# Tuning a nanobody against a YdhG-like protein

The target is a YdhG-like domain-containing protein from Actinomycetes.

Target sequence, possibly one domain of the protein: MHMTVIDDYLAGYDGEHRRLMDQLRALIEQLAPQAEQAMAWGMPTYKVNGNLVHFAAGKRHVGFYPGADGVALVAERADAMGLKRSKGAIQFPLDRPLPVELVTEVVRFRLEQQLAKRR

Starting nanobody, numbered sequentially along the chain: EVQLLESGGGEVQPGGSLRLSCAASGFTVSSQWMHWYRQAPGKQREWVSTIFDRRRNGYASSVKGRFTISRDNAKNTLYLQMSSLRAEDTAVYYCAKLHQDTRTGKQQLYWGQGTLVTVKP

Structure prediction before any mutation:
């Protein structure tokens, strides 16, 4: 049986939290297949030359943590879509589809940053 | 052959303005995500701005409202218009694009040589 630390985390969730997190995981892994999976601050974490992105279940949302630059990259669009955000996080409400284009842009950008810092 | 050539740097007083240019060859700037990064002495390179396809742009929080990224597709050139400059904006500024090795699939950011911006104290 092949299990990751993120599989273990997800096993504790069902319903809309699980559905969104499965979608987010699939997208991150498609975009950054080289990323190492780990747990940090109690959250599923992807690493490429350091932390790439995190996600975790919140009370009535899934939290996405791409770091300050990742949030800044898409801040105006996140606001226009009505997504709550902070300096390092964007919240995805459970009653809406995952914003695939926004997540794609942020993950690709963060991957480029991590690849750039190694050189 | 891909080349990125930055220009337009120089010395400026606090509150002043500069426009940086990045002339590109070997690819079309309109077909790529294009970025500006900067590196101050003794610090790591940090992201400044990204232009997507068309009119979507992103900015680091430290420069939002003061810097504007743009491109001229006819001249195949990326720009960074900087205003309200501060001493902390002093850095070598680089334009960048993603490069993917077609044989290995490895990705890396390809950089120009950079242009120095000095904002006097």
């Amino acid at each position: 049986m092949h299990m990751t630390v993120i599989d273990d985390y997800l096993a504790g969730y069902d319903g809309e939290h699980r559905r969104l997190m499965d979608q987010l995981r699939a997208l991150i892994e498609q975009l950054a297949p080289q990323a190492e999976q780990a747990m940090a601050w109690g959250m599923p974490t992807y690493k490429v030359n350091g932390n790439l992105v995190h996600f975790a279940a919140g009370k009535r949302h899934v939290g996405f943590y791409p770091g300050a630059d990742g949030v800044a990259l898409v801040a105006e669009r996140a606001d226009a879509m009505g997504l709550k955000r902070s300096k390092g996080a964007i919240q995805f409400p459970l009653d809406r589809p995952l914003p695939v284009e926004l997540v794609t842009e942020v993950v690709r950008f963060r991957l480029e940053q991590q690849l750039a810092k190694r050189r | 052959e891909v080349q990125l050539l930055e220009s337009g740097g120089g010395e400026v007083q606090p509150g002043g303005s500069l426009r940086l240019s990045c002339a590109a060859s070997g690819f079309t700037v309109s077909s790529q995500w294009m970025h500006w990064y900067r590196q101050a002495p003794g610090k790591q390179r940090e992201w400044v701005s990204t232009i997507f396809d068309r009119r979507r742009n992103g900015y680091a929080s430290s420069v939002k409202g003061r810097f504007t990224i743009s491109r001229d597709n006819a001249k195949n050139t990326l720009y960074l218009q900087m205003s309200s400059l501060r001493a902390e904006d002093t850095a070598v500024y680089y334009c960048a694009k993603l490069h993917q090795d077609t044989r290995t699939g490895k990705q890396q950011l390809y950089w120009g040589q950079g242009t120095l911006v000095t904002v006097k104290p």

All structures and outcomes here come from comparing computer predictions, and none is a measurement.

## Round 1: R55G

The nanobody's R55 sits in CDR2 and has no lasting contact with the target. Swapping it for glycine greatly improves predicted binding, so this variant becomes the current lead. G55 makes no lasting contact either, which leaves the gain unexplained, although glycine's flexible backbone may help the loop settle.

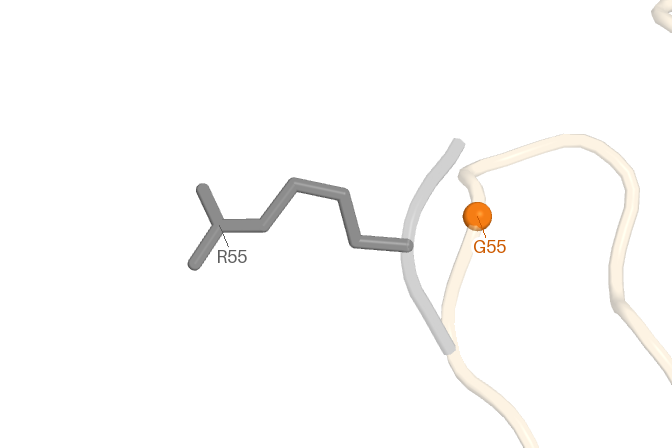
R55G, with the old side chain gray and the new residue orange; target residues, blue in close-ups, are too distant to appear. Each close-up shows one of several predicted models, with close polar atoms joined by dashes; the description keeps to bonds found in a majority of the models.

## Round 2: Q100Y

Q100, in CDR3, does not consistently reach the target. With tyrosine there, predicted binding is reduced, and the swap is dropped. The ring finds no steady partner, so the contacts offer no explanation.

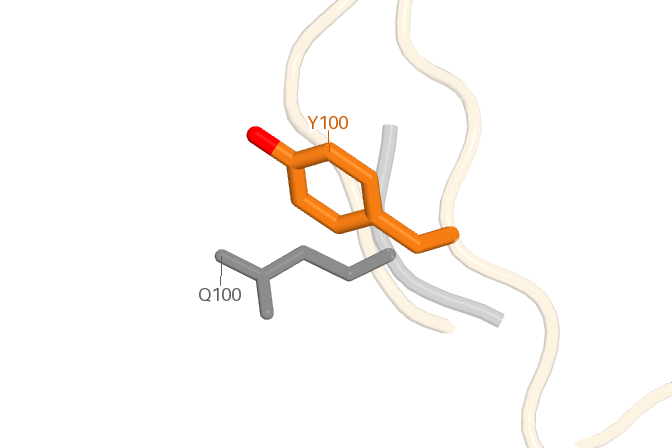
Q100Y, with no target residue near enough to draw.

## Round 3: T50A

In CDR2, T50 rests against the target's L73. Trimming it to alanine sharply reduces predicted binding, and threonine stays.

A50 loses that contact and the nanobody shifts. Its W47 leaves the target's D69 and A72, and its W33 trades the target's F109 for T104. New contacts form with the target's E112 and A116, but the result suggests that threonine helps seat the larger side chains around it.

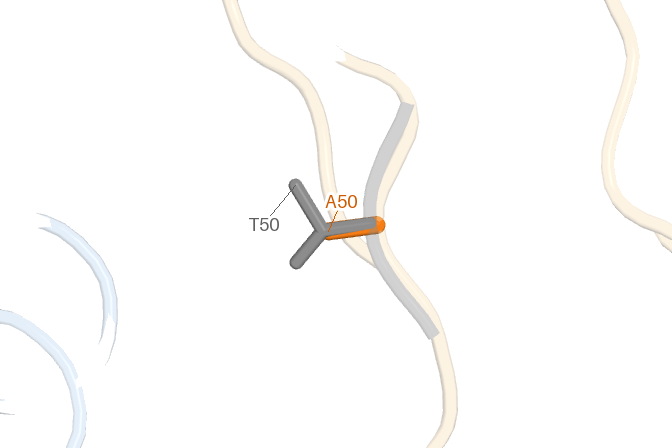
T50A, with the old binder laid onto the new pose and no target residue in range.

## Round 4: W33V and T50Q

CDR1's W33 lies against the target's E105, R108 and F109, while T50 meets its L73. Together, the swaps greatly reduce predicted binding, and neither is kept. No reliable binding arrangement emerges. Losing a large ring, adding a longer polar side chain, or both could be responsible.

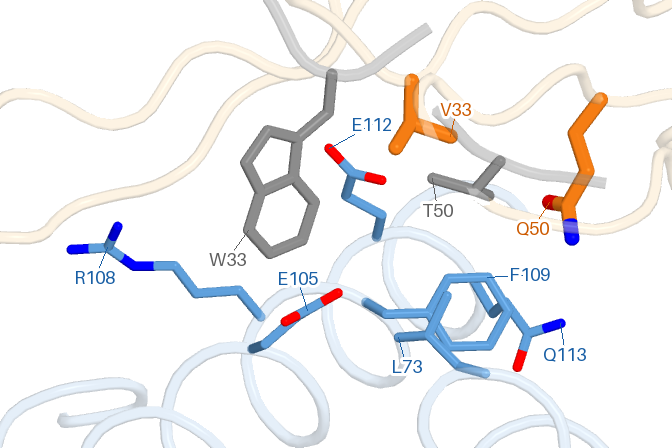
W33V and T50Q beside the target's L73, E105, R108, F109, E112 and Q113.

## Round 5: Y59W and L109I

Y59 in CDR2 grazes the target's A72, and L109 in CDR3 sits on its A116. Predicted binding is much reduced, so the current lead stands. W59 brushes A72 and E76 on the target, and I109 still meets A116. These small differences explain little, and neither swap can be singled out.

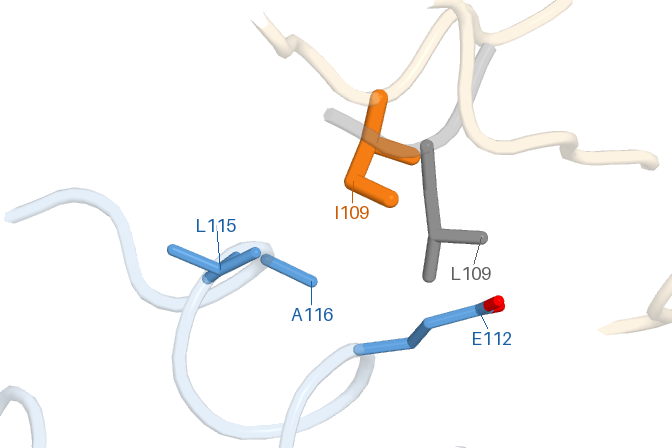
L109I near the target's E112, L115 and A116.

## Round 6: R56N

CDR2's R56 forms salt bridges with the target's E101 and E105 while leaning on the like-charged R77. Asparagine brings a large reduction in predicted binding and is set aside. Short and neutral, N56 only skims R77 and E105. The salt bridges apparently outweigh any repulsion between the arginines.

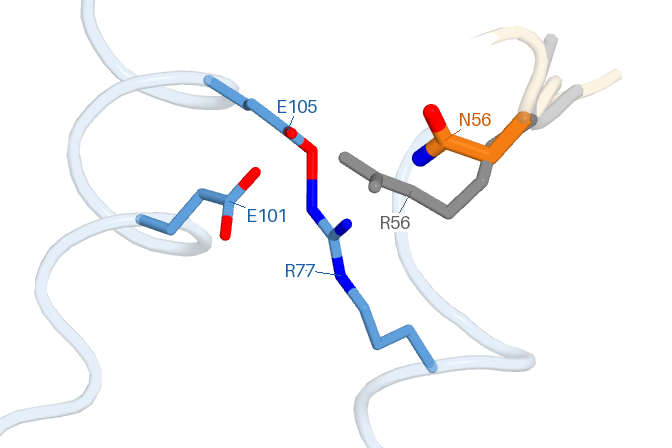
R56N with the target's R77, E101 and E105.

## Round 7: N57T

Next along CDR2, N57 makes glancing contact with the target's L73. Threonine improves predicted binding and joins the current lead. It touches L73 just as lightly, so the contacts give no reason, though its branched side chain might steady the backbone.

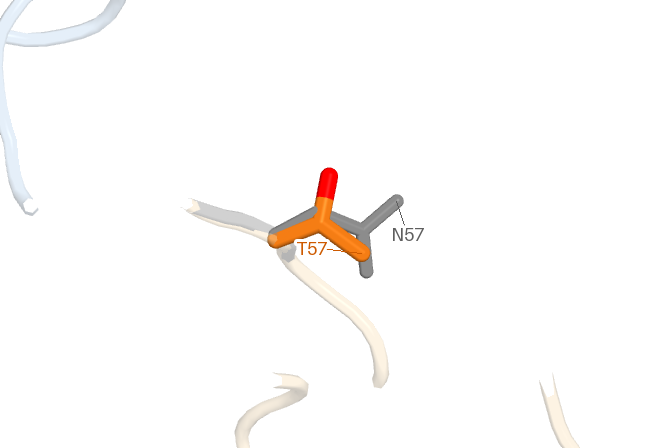
N57T, with no target residue close enough to show.

## Round 8: W33L and Y59V

The nanobody's W33 covers the target's E105, R108 and F109, and Y59 just reaches its A72. Predicted binding is improved, and both swaps carry forward.

L33 now lies against the target's R108 and E112, while V59 remains marginal. The nanobody's D53 gains a salt bridge to R108, its Y37 reaches A116, and its T50 moves from L73 to F109. Its H35 and W47 give up F109 and A72, respectively. A smaller residue at 33 may allow this repacking, but the credit belongs to the pair.

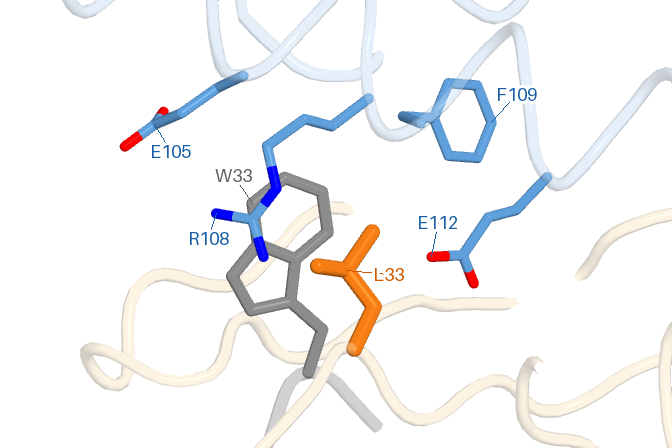
W33L against the target's E105, R108, F109 and E112.

## Round 9: L33Q

Glutamine replaces L33, which rests on the target's R108 and E112. This strongly reduces predicted binding, so leucine remains. Q33 hydrogen-bonds to E112, but the contacts that the nanobody's Y37, T50 and D53 gained in round 8 disappear. The site seems to prefer a nonpolar partner for the hydrocarbon stems of its charged residues.

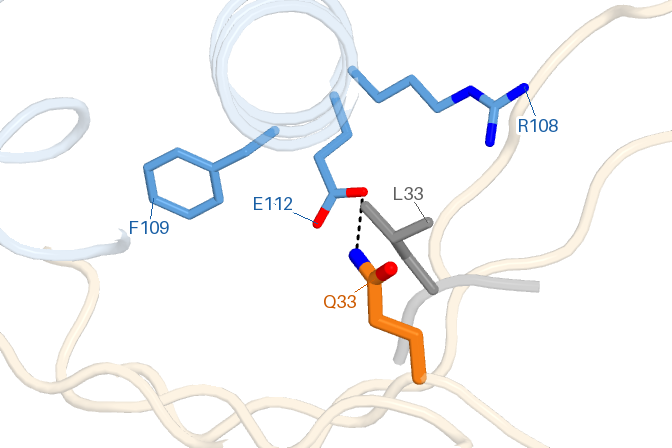
L33Q beside the target's R108, F109 and E112.

## Round 10: F52M

F52 in CDR2 presses against the target's L73 and E105. Methionine leaves predicted binding about the same and is not adopted. M52 keeps only E105, and the salt bridge from framework K64 to the target's E76 is lost. A flexible hydrophobic chain appears to be an adequate substitute for the ring.

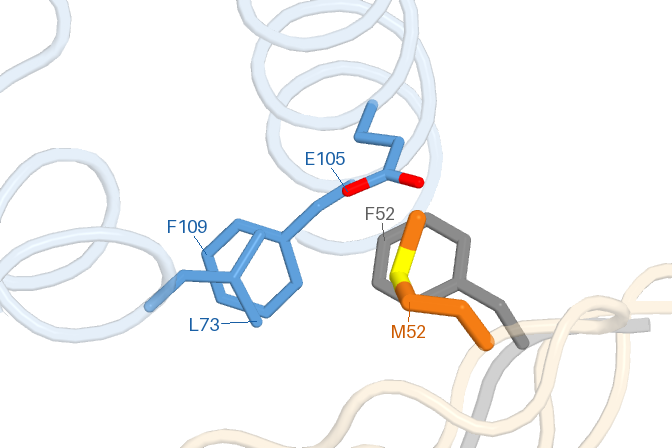
F52M with the target's L73, E105 and F109.

## Round 11: R56K

Lysine takes the place of R56, which pairs with the target's E101 and E105 beside R77. Predicted binding is essentially unchanged, and the current lead keeps arginine. K56 preserves all these contacts, suggesting that the position needs a positive charge on a long side chain.

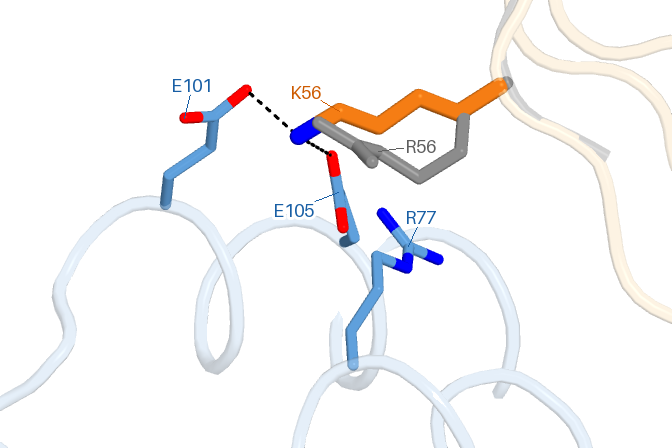
R56K among the target's R77, E101 and E105.

## Round 12: L109M

In the current lead, L109 touches the target's E112, L115 and A116. With methionine, predicted binding holds about level, so leucine stays. M109 retains L115 and A116 but loses E112, while the nanobody's L98 picks up L115, perhaps compensating.

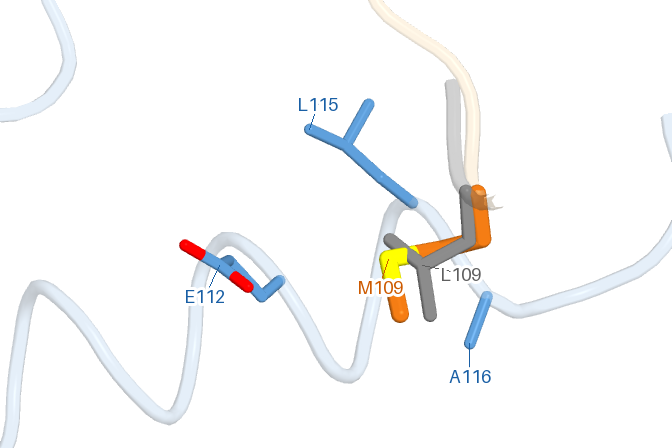
L109M against the target's E112, L115 and A116.

## Round 13: F52K

F52, the ring against the target's L73 and E105, becomes lysine. Predicted binding is heavily reduced, and the swap is discarded. The nanobody can no longer be placed with confidence. Since methionine is tolerated, the likely problem is burying a charge where a hydrophobic group belongs, even with E105 nearby.

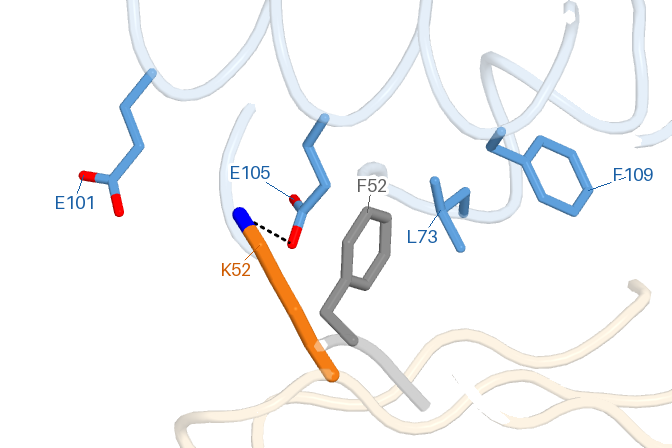
F52K near the target's L73, E101, E105 and F109.

## Round 14: R54P

CDR2's R54 has no stable partner on the target. Proline reduces predicted binding by a wide margin and is not kept. P54 has no partner either, but the nanobody's D53 and K64 lose their salt bridges, and its R56 comes off the target's R77. Proline's constrained backbone may distort the loop that positions its neighbours.

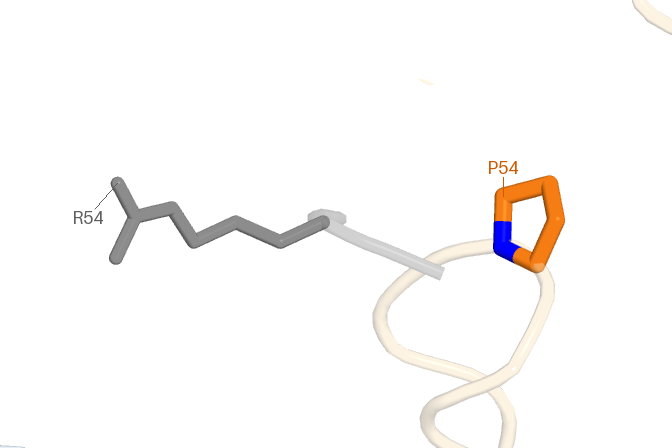
R54P, with the old binder overlaid on the new pose and no target residue in range.

## Round 15: Q107F

Q107 in CDR3 hydrogen-bonds to Q34 in a target loop. Phenylalanine makes no appreciable difference to predicted binding, and glutamine stays. F107 settles on the target's L115 instead. Among other rearrangements, the nanobody's W47 and T50 regain A72 and L73, while its Y37 and K64 lose the A116 contact and E76 salt bridge. The gains and losses seem to cancel.

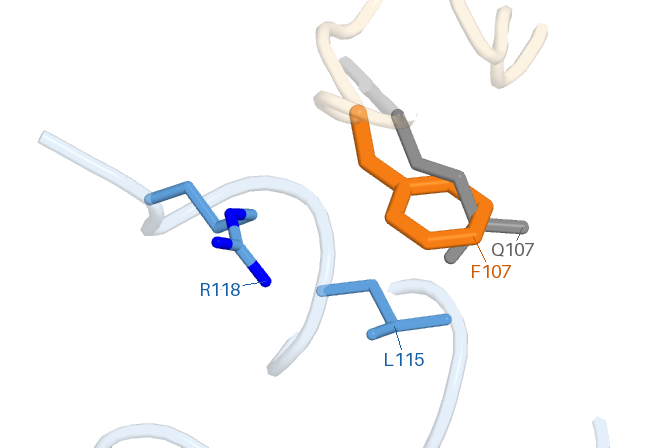
Q107F near the target's L115 and R118, with the old binder laid onto the new pose.

## Round 16: L33R

Arginine replaces L33 against the target's R108 and E112. The result is greatly reduced predicted binding, and the current lead stands. R33 forms a salt bridge with E112, and some earlier packing returns, but the contacts gained by the nanobody's Y37, T50 and D53 vanish again. As with glutamine, a polar bond seems a poor trade for leucine's fit.

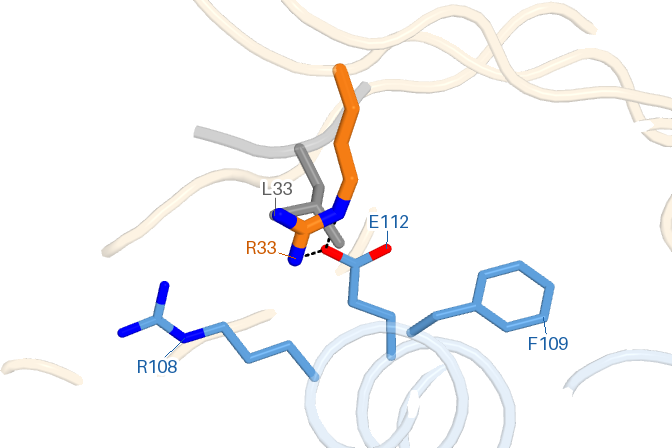
L33R beside the target's R108, F109 and E112.

## Round 17: F52L and L109W

The nanobody's F52 meets the target's L73 and E105, and L109 meets its E112, L115 and A116. The pair reduces predicted binding and is left behind. L52 keeps its partners, W109 loses L115, and the nanobody's Y37, K64 and Q107 also lose contacts. Tryptophan may be too bulky, but the two effects cannot be separated.

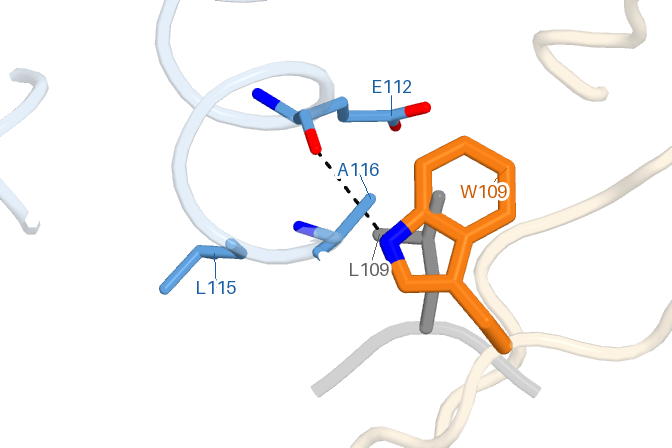
L109W with the target's E112, L115 and A116.

## Round 18: R56E

This swap reverses the charge of R56, the partner of the target's E101 and E105. Predicted binding is steeply reduced, so arginine remains. E56 pairs with the target's R77 but gives up the original salt bridges and puts a negative charge beside E105. The acidic residues appear to dominate this patch.

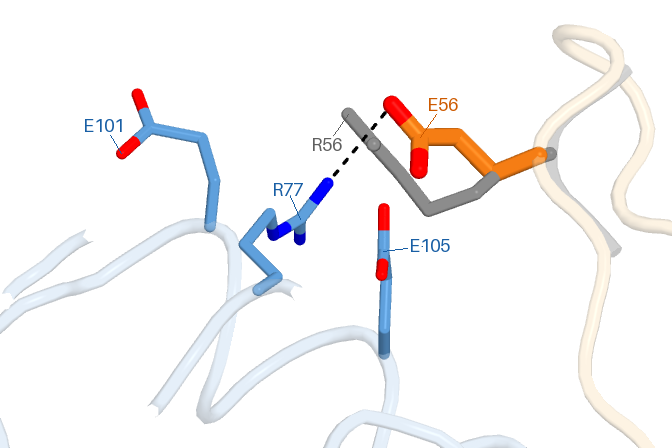
R56E among the target's R77, E101 and E105.

## What this target wants

The best design comes from round 8 and carries W33L, R55G, N57T and Y59V. Its interface is confidently modelled, and predicted binding is greatly improved over the start.

Final sequence: EVQLLESGGGEVQPGGSLRLSCAASGFTVSSQLMHWYRQAPGKQREWVSTIFDRGRTGVASSVKGRFTISRDNAKNTLYLQMSSLRAEDTAVYYCAKLHQDTRTGKQQLYWGQGTLVTVKP

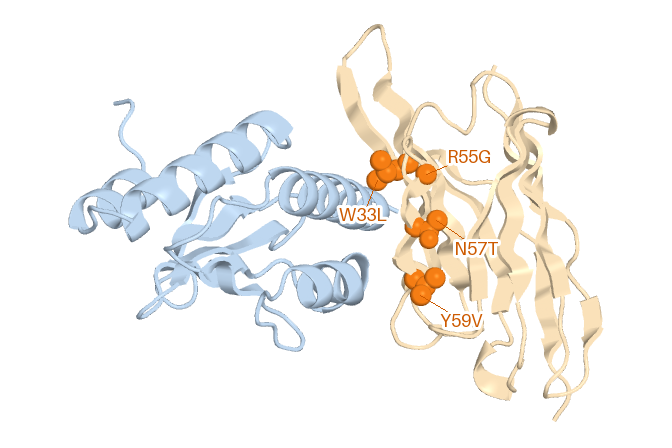
The final complex, with the target pale blue, the nanobody pale orange and the changed side chains as orange spheres.

The predictions favor nonpolar packing along the target's helices. The nanobody's L33 lies on R108 and E112, its W47 on D69, L73 and F109, and its T50 on F109. Position 52 suits phenylalanine or methionine, and position 109 suits leucine or methionine against the target's L115 and A116. The nanobody's Y37, L98 and W111 add packing near that end of the helix, though, like W47, they were never varied.

Among polar contacts, the predictions favor arginine or lysine at 56, reaching the target's E101 and E105. The best design also links its H35 to E112 and its D53 to R108, and every variant that loses the latter bridge fares much worse. Its K64 salt bridge and Q107 hydrogen bond look more dispensable.

Glycine at 55 and threonine at 57 are favored despite little direct contact. The predictions argue against glutamine or arginine at 33, alanine at 50, lysine at 52, proline at 54, tyrosine at 100, and giving up the positive charge at 56.